The target is acylphosphatase from Methanosarcinaceae: MTTEETVRAKIFVSGRVQGVGFRRFAKNAAERFGVDCNPINLRDGRVFVLAEGRQESLELLINELRKGPTFAHVEYVDVTFEKALGNVYELS

The starting antibody Fv, numbered sequentially along each chain: VH: EVQLVQSGAEVKKPGSSVKVSCKASGYTFLTYSDSWVRQAPGQGLEWMGEIVPIAEIKYYAQKFQGRVTITADESTSTAYMELSSLRSEDTAVYYCARNILGSGTALDYWGQGTLVTVSS VL: NFMLTQPHSVSESPGKTVTISCTRSSGSISRSPIQWYQQRPGSAPTTVIYRDSNRASGVPDRFSGSIDSSSNSASLTISGLKTEDEADYYCQSYDKSTNDDVFGGGTKLTVL

Predicted starting complex, target first:
Amino acid sequence: MTTEETVRAKIFVSGRVQGVGFRRFAKNAAERFGVDCNPINLRDGRVFVLAEGRQESLELLINELRKGPTFAHVEYVDVTFEKALGNVYELS
Amino acid sequence: EVQLVQSGAEVKKPGSSVKVSCKASGYTFLTYSDSWVRQAPGQGLEWMGEIVPIAEIKYYAQKFQGRVTITADESTSTAYMELSSLRSEDTAVYYCARNILGSGTALDYWGQGTLVTVSS
Amino acid sequence: NFMLTQPHSVSESPGKTVTISCTRSSGSISRSPIQWYQQRPGSAPTTVIYRDSNRASGVPDRFSGSIDSSSNSASLTISGLKTEDEADYYCQSYDKSTNDDVFGGGTKLTVL
């Protein structure tokens, strides 16, 4: 197993997670763990997080997302792992 | 500048399907979603659905559930809306429009519209 | 499920002020943000107001949006009317129970 291999996580966070600083919390956690991260709010009230990095670092991020920022109430975190594509940050 | 350019007008027979394309430019496709709204002649606006390409998730208005399919091709920055089992009351101008994710359900830029005529 | 009701038409003279209402049939108007779109004849809609009162880029400050909780309605106000303001105007909100966008029926503004 190589710790250098990059993996993609598609993460759906359910609960009271919008309007509570969740996307900034996710970006800050991703920076600390050295993963690429793009969080967005969905119309159904969830937060979607696309992340790429080493498996261990993604699992640290996911554990932080289960906690959430102070005013969030996280009910569920659904994760799917895929091969990385290197386009998480194809944003301005 | 932000642009949404749609495919040209179509004339269809009842029972067939139509697929309208919406090519986006001037912005990062992944941070926005694509919504579809139609307008029958002389009528108001009617929401059909939304695709969020980065999340690979789709939302359809209940009225169109089962008849509408919305897809996106990130490599070409193009969204598609397909409406099946067409009827004469599906004659309308079909618009694509961009949502800003996380800013509510506001549509900020609109395509030019595609007239689909379903002739008896 | 709710409906957004707008007057079918309004008219006013150049230089005057007009207000277009948008009344929600059930549930509070404040539960979801209100957008306003302008559609000139033969053209695609354009966004005028988003999230109740914010003007879209390039929209003059003579356009304003507001919410009145007591009448359960939103309003689009256009002051200093110009002939170029003649258009159809649609309000729009979001129904949390169905995840659908809901549009008002539209208001035809005539500038005499």
């Amino acid at each position: 197993m190589t710790t250098e291999e990059t993996v993609r996580a598609k993460i759906f966070v359910s609960g009271r997670v919008q309007g509570v600083g969740f996307r900034r919390f996710a970006k800050n956690a991703a920076e600390r763990f050295g993963v690429d991260c793009n969080p967005i709010n969905l119309r159904d009230g969830r937060v979607f997080v696309l992340a790429e990095g080493r498996q261990e670092s993604l699992e640290l991020l996911i554990n932080e997302l289960r906690k959430g920022p102070t005013f969030a109430h996280v009910e569920y975190v659904d994760v799917t792992f895929e091969k990385a594509l290197g386009n998480v940050y194809e944003l301005s | 500048e932000v642009q949404l350019v749609q495919s040209g007008a179509e004339v269809k027979k009842p029972g067939s399907s139509v697929k309208v394309s919406c090519k986006a430019s001037g912005y990062t496709f992944l941070t926005y979603s694509d919504s579809w709204v139609r307008q029958a002649p002389g009528q108001g606006l009617e929401w059909m659905g939304e695709i969020v390409p980065i999340a690979e998730i789709k939302y359809y208005a209940q009225k169109f559930q089962g008849r509408v399919t919305i897809t996106a091709d990130e490599s070409t920055s193009t969204a598609y809306m397909e409406l099946s089992s067409l009827r004469s009351e599906d004659t309308a101008v079909y618009y694509c429009a961009r949502n800003i994710l996380g800013s509510g359900t506001a549509l900020d830029y609109w395509g030019q519209g595609t007239l689909v005529t379903v002739s008896s | 499920n709710f409906m957004l009701t707008q007057p079918h038409s309004v008219s006013e003279s150049p230089g005057k002020t007009v207000t277009i209402s948008c009344t929600r049939s059930s549930g509070s108007i404040s539960r979801s943000p209100i957008q306003w779109y302008q559609q000139r004849p033969g053209s695609a809609p354009t966004t005028v107001i988003y999230r109740d009162s914010n003007r879209a880029s390039g929209v003059p400050d003579r356009f304003s949006g507001s919410i009145d909780s007591s009448s359960n309605s939103a309003s689009l106000t256009i002051s200093g009317l110009k002939t170029e303001d003649e258009a159809d105007y649609y309000c729009q909100s979001y129904d949390k129970s169905t995840n659908d966008d809901v549009f008002g029926g539209g208001t035809k503004l005539t500038v005499l």

All structures and effects on binding described here are computed predictions, and none has been tested in an experiment.

The first variant carries heavy Y59F and ranks about the same as the start. This CDR-H2 ring rests against target R43 and D44 with or without its hydroxyl, so the lost hydrogen bond to D44 appears to add little. The tyrosine stays.

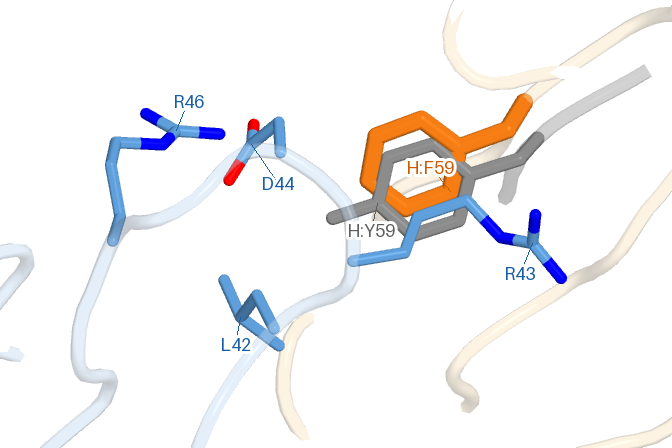
Heavy Y59F with target L42, R43, D44 and R46, showing the old side chain in gray, the new one in orange and target residues in blue. These views use one predicted model apiece and draw its polar contacts as dashes; the text goes by what most predictions agree on, which may be fewer bonds.

With heavy T105P in CDR-H3, predicted affinity is higher, and the swap is kept. Both residues only graze target R43, so contacts do not explain the gain. Proline restricts the backbone and may steady the loop.

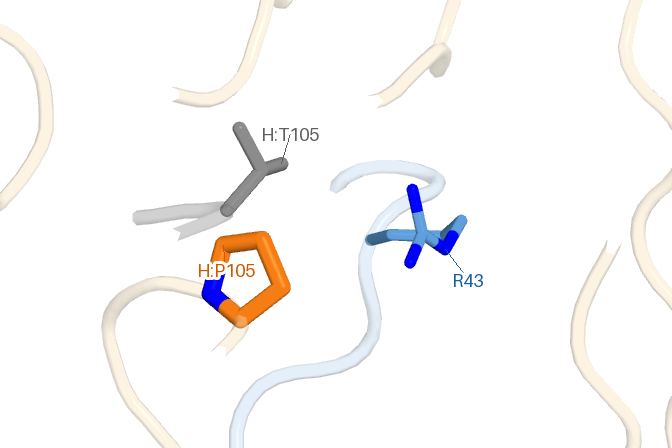
Heavy T105P with target R43.

Light N99S, in CDR-L3, ranks better and joins the best design so far. Serine keeps the backbone hydrogen bond to target R43 and now nestles against R43 and D44. Elsewhere, backbone hydrogen bonds form from heavy T31 to target S92 and from heavy G102 and S103 to target N41, although heavy I57 leaves target F12 and light Y94 loses its bond to R43. The smaller side chain may let the Fv settle more closely.

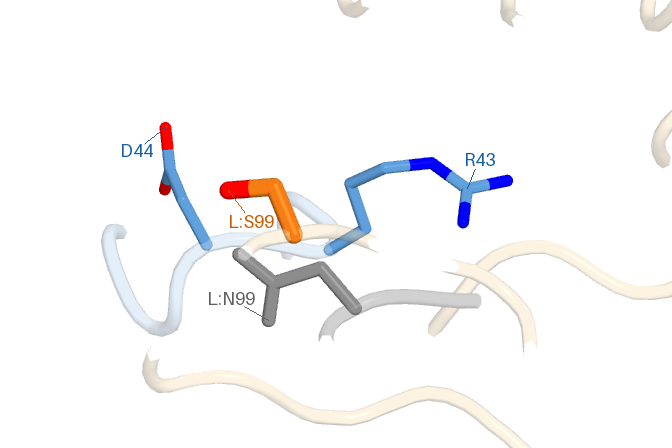
Light N99S with target R43 and D44.

Heavy S35T, E56Q and I57R together give a far lower predicted affinity and are dropped. Heavy position 35, in CDR-H1, remains marginal to the interface. In CDR-H2, glutamine reduces the salt bridge with target K10 to a hydrogen bond, while arginine lies against target F12 but brings positive charge near target R46. Both changes plausibly suit this basic patch poorly, though their effects cannot be separated.

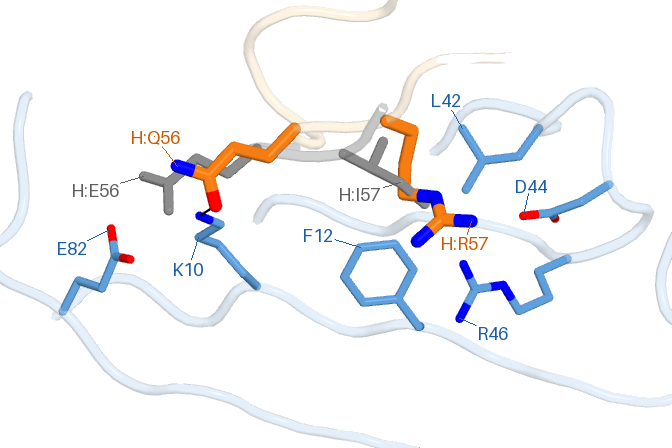
Heavy I57R and E56Q with target K10, F12, R46 and E82.

Light P33D ranks worse than the best design so far. Neither residue at this CDR-L1 position makes lasting contact with the target, so the effect is presumably indirect. The light chain gains hydrogen bonds to target R43, but heavy L101 and G102 lose theirs to target S92 and N41.

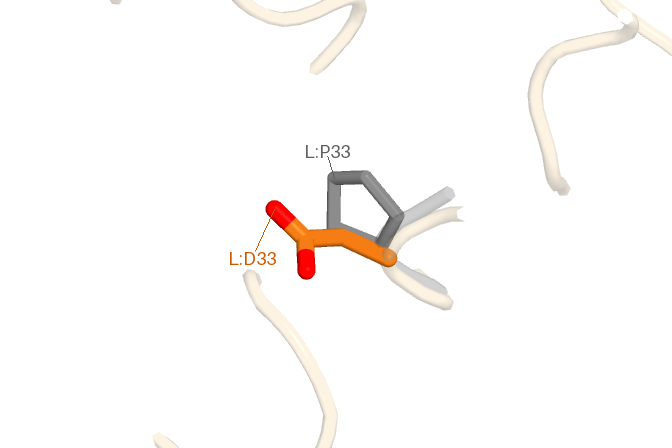
Light P33D, with the old binder laid onto the new pose and no target residue near enough to draw.

For heavy E56Y, predicted affinity is far lower. Glutamate pairs with target K10, whereas tyrosine finds no stable partner, and CDR-H3 also loses backbone bonds to target N41 and S92. The salt bridge seems to outweigh any repulsion between the glutamate and nearby target E82.

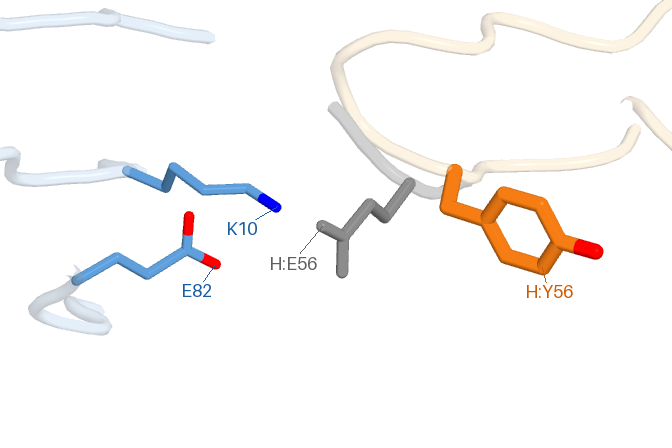
Heavy E56Y with target K10 and E82.

Light D100E, in CDR-L3, ranks worse. Either acid only brushes target R43, leaving no clear local explanation. Farther away, heavy T31, Y32 and L101 lose contacts with target S92, which may outweigh gains at target F48 and R43.

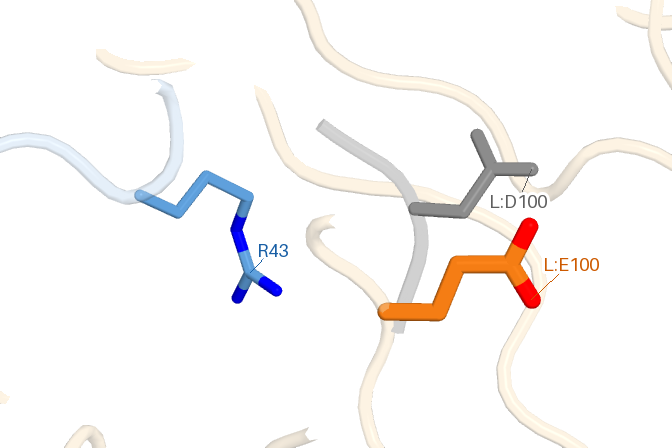
Light D100E with target R43.

Combining heavy T31N, G102D and S103L lowers predicted affinity. The pose shifts, and heavy position 31, in CDR-H1, gives up its close fit to target E90 and L91 and its backbone bonds to S92. In CDR-H3, aspartate gains a salt bridge with target R23 and leucine finds no partner, while neither keeps the backbone bond to target N41. No single swap can be blamed from this variant.

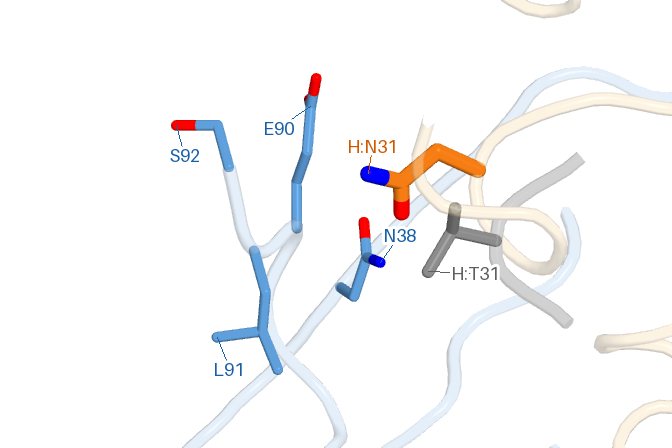
Heavy T31N with target N38, E90, L91 and S92.

A variant with heavy G102K, heavy G104T and light Y94P ranks worse. Lysine loses the backbone bond to target N41, threonine makes no lasting contact, and proline removes the CDR-L3 ring that lies against target R43. The glycines may allow a loop shape that larger residues disfavor, but the missing ring could matter as much.

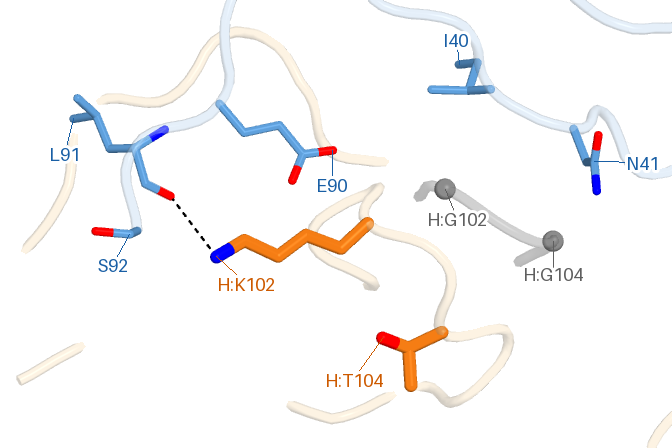
Heavy G102K and G104T with target I40, N41 and S92.

Heavy I54V, in CDR-H2, has a lower predicted affinity. Isoleucine touches target L50 and L91, while the shorter valine touches F48 and L50, and heavy T31 loses its backbone pairing with target S92. The extra carbon may help hold the target's C-terminal end in this setting.

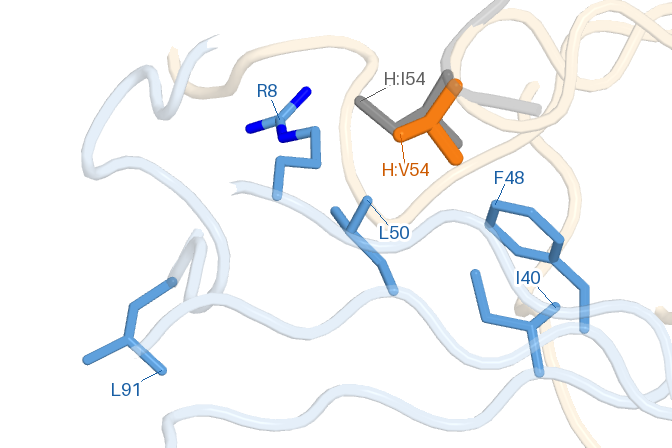
Heavy I54V with target F48, L50 and L91.

On its own, heavy G102D ranks worse. Aspartate forms a salt bridge and a backbone hydrogen bond with target R23, but glycine's backbone pairing with target N41 disappears, as do contacts from heavy T31, Y32 and L101 to target S92. A new charge pair apparently does not repay the disturbance to the surrounding loops.

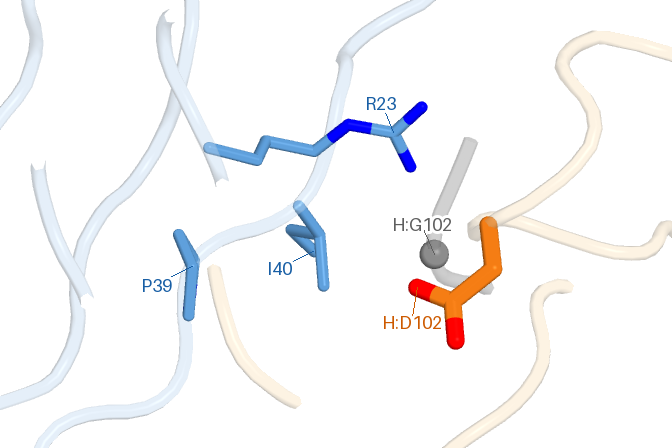
Heavy G102D with target R23, P39 and I40.

When heavy S103L accompanies light Y94L and K96S, predicted affinity is lower. Heavy L103 loses serine's backbone bond to target N41. In CDR-L3, L94 still rests against target R43, but S96 gives up lysine's hydrogen bond to target Q18 and its contact with G45. Contacts with target S92 also fall away, so several losses could contribute.

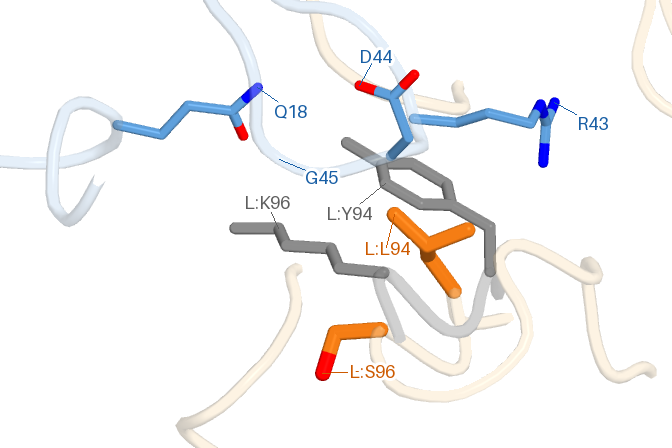
Light K96S and Y94L with target Q18, R43, D44 and G45.

Heavy T31N and I54V with light K96S leave predicted affinity about unchanged and are not adopted. Heavy N31 keeps the backbone bonds to target S92 and adds a hydrogen bond to the backbone of E90. Heavy V54 retains target L50 and L91, and light Y94 takes over the lysine's bond to target Q18. These preserved contacts may explain why valine is tolerated here but not alone.

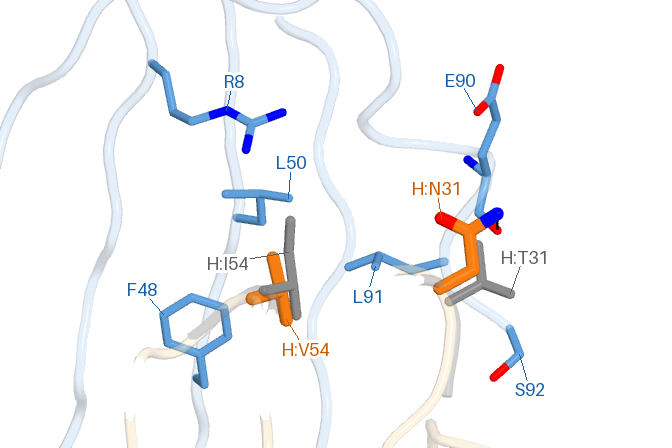
Heavy T31N and I54V with target L50, E90, L91 and S92.

Heavy I54W ranks worse. Tryptophan reaches target I40 and F48 and keeps L91, but leaves L50, while heavy L101 loses its backbone bond to target S92. This hydrophobic patch seems to reward a matching shape more than added bulk.

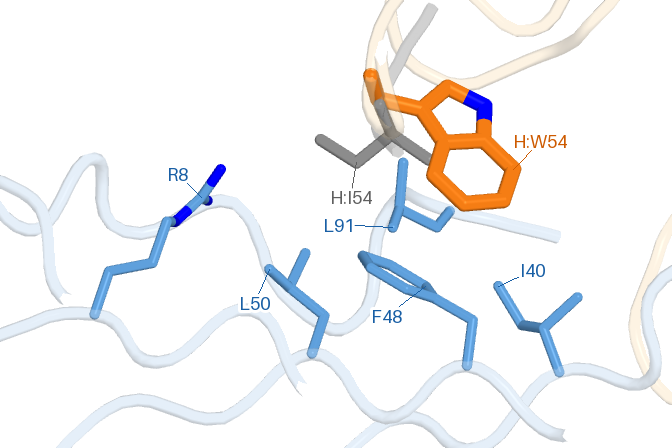
Heavy I54W with target I40, F48, L50 and L91.

With heavy T31N, heavy E56D and light Y94L, predicted affinity is lower. Aspartate preserves the salt bridge to target K10, and leucine stays against target R43. Asparagine bonds to the backbone of target L91 but lacks the links to S92, and CDR-H3 loses bonds to target N41 and S92. Those losses may account for the result, though the responsible swap is unclear.

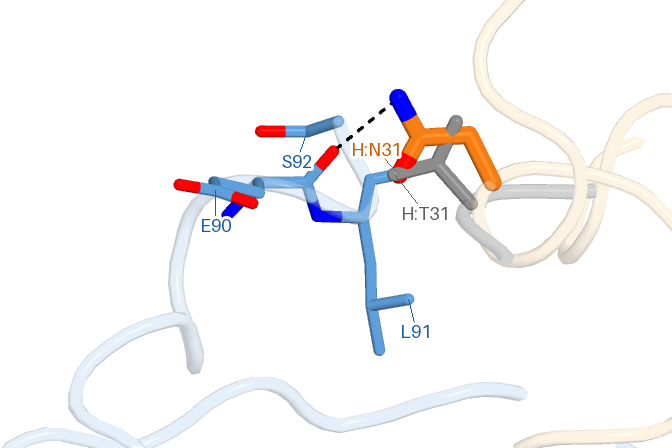
Heavy T31N with target E90, L91 and S92.

Heavy F29S and I57V with light D100E rank better, and all are kept. In CDR-H1, serine bonds to the backbone of target Y89, where phenylalanine has no lasting contact. Valine fits against target F12 and L42, whereas isoleucine only skims D44 and R46. Light E100 remains peripheral. The pose shifts, so that heavy T31 releases the target's C-terminal end while heavy Y27 and T28 engage target E90 and L91. Since light D100E alone ranks worse, the heavy swaps are the likelier source of the gain, but neither is tested separately.

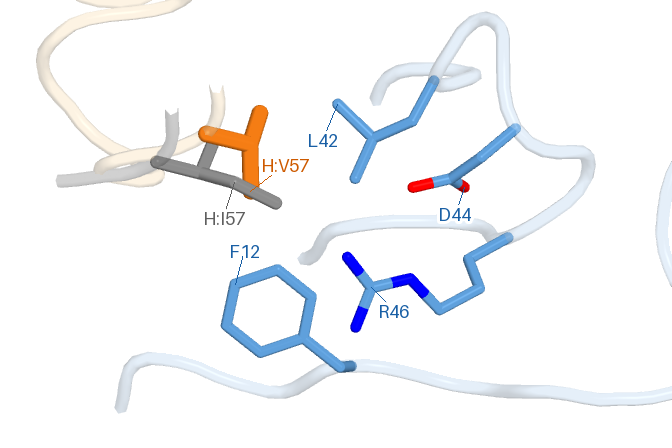
Heavy I57V with target F12, L42, D44 and R46.

The best design overall carries heavy F29S, I57V and T105P with light N99S and D100E, and it ranks far better than the start, with a confidently predicted interface.

Its sequence is: VH: EVQLVQSGAEVKKPGSSVKVSCKASGYTSLTYSDSWVRQAPGQGLEWMGEIVPIAEVKYYAQKFQGRVTITADESTSTAYMELSSLRSEDTAVYYCARNILGSGPALDYWGQGTLVTVSS VL: NFMLTQPHSVSESPGKTVTISCTRSSGSISRSPIQWYQQRPGSAPTTVIYRDSNRASGVPDRFSGSIDSSSNSASLTISGLKTEDEADYYCQSYDKSTSEDVFGGGTKLTVL

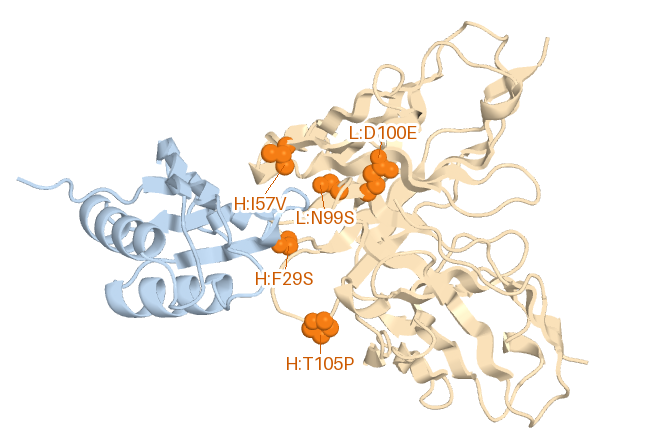
The final complex, with the target in pale blue, the binder in pale orange and side chains that differ from the start as orange spheres.

The predictions favor a binder that surrounds target R43 with acids and aromatic rings. Heavy E50 and light D101 supply salt bridges, while heavy W47, heavy Y59 and light Y94 pack around it, helped by a small serine at light 99. Phenylalanine serves about as well at heavy 59.

On the target's sheet, the models favor modest aliphatic side chains at heavy 52, 54, 55 and 57 to cover target F12, L42, F48 and L50, with isoleucine preferred at heavy 54. Beside them, heavy 56 does best as a glutamate paired with target K10. The target's C-terminal stretch offers backbone hydrogen bonds, made in the final design by heavy T28, S29 and L30. In CDR-H3, the favored loop has L101 against target I40, glycine at heavy 102 and proline at heavy 105.

The predictions argue against removing the acid at heavy 56, placing tryptophan at heavy 54, or giving up heavy G102 for a salt bridge to target R23. Arginine at heavy 57 and replacements for light Y94 also look unfavorable, although that evidence comes only from combined swaps.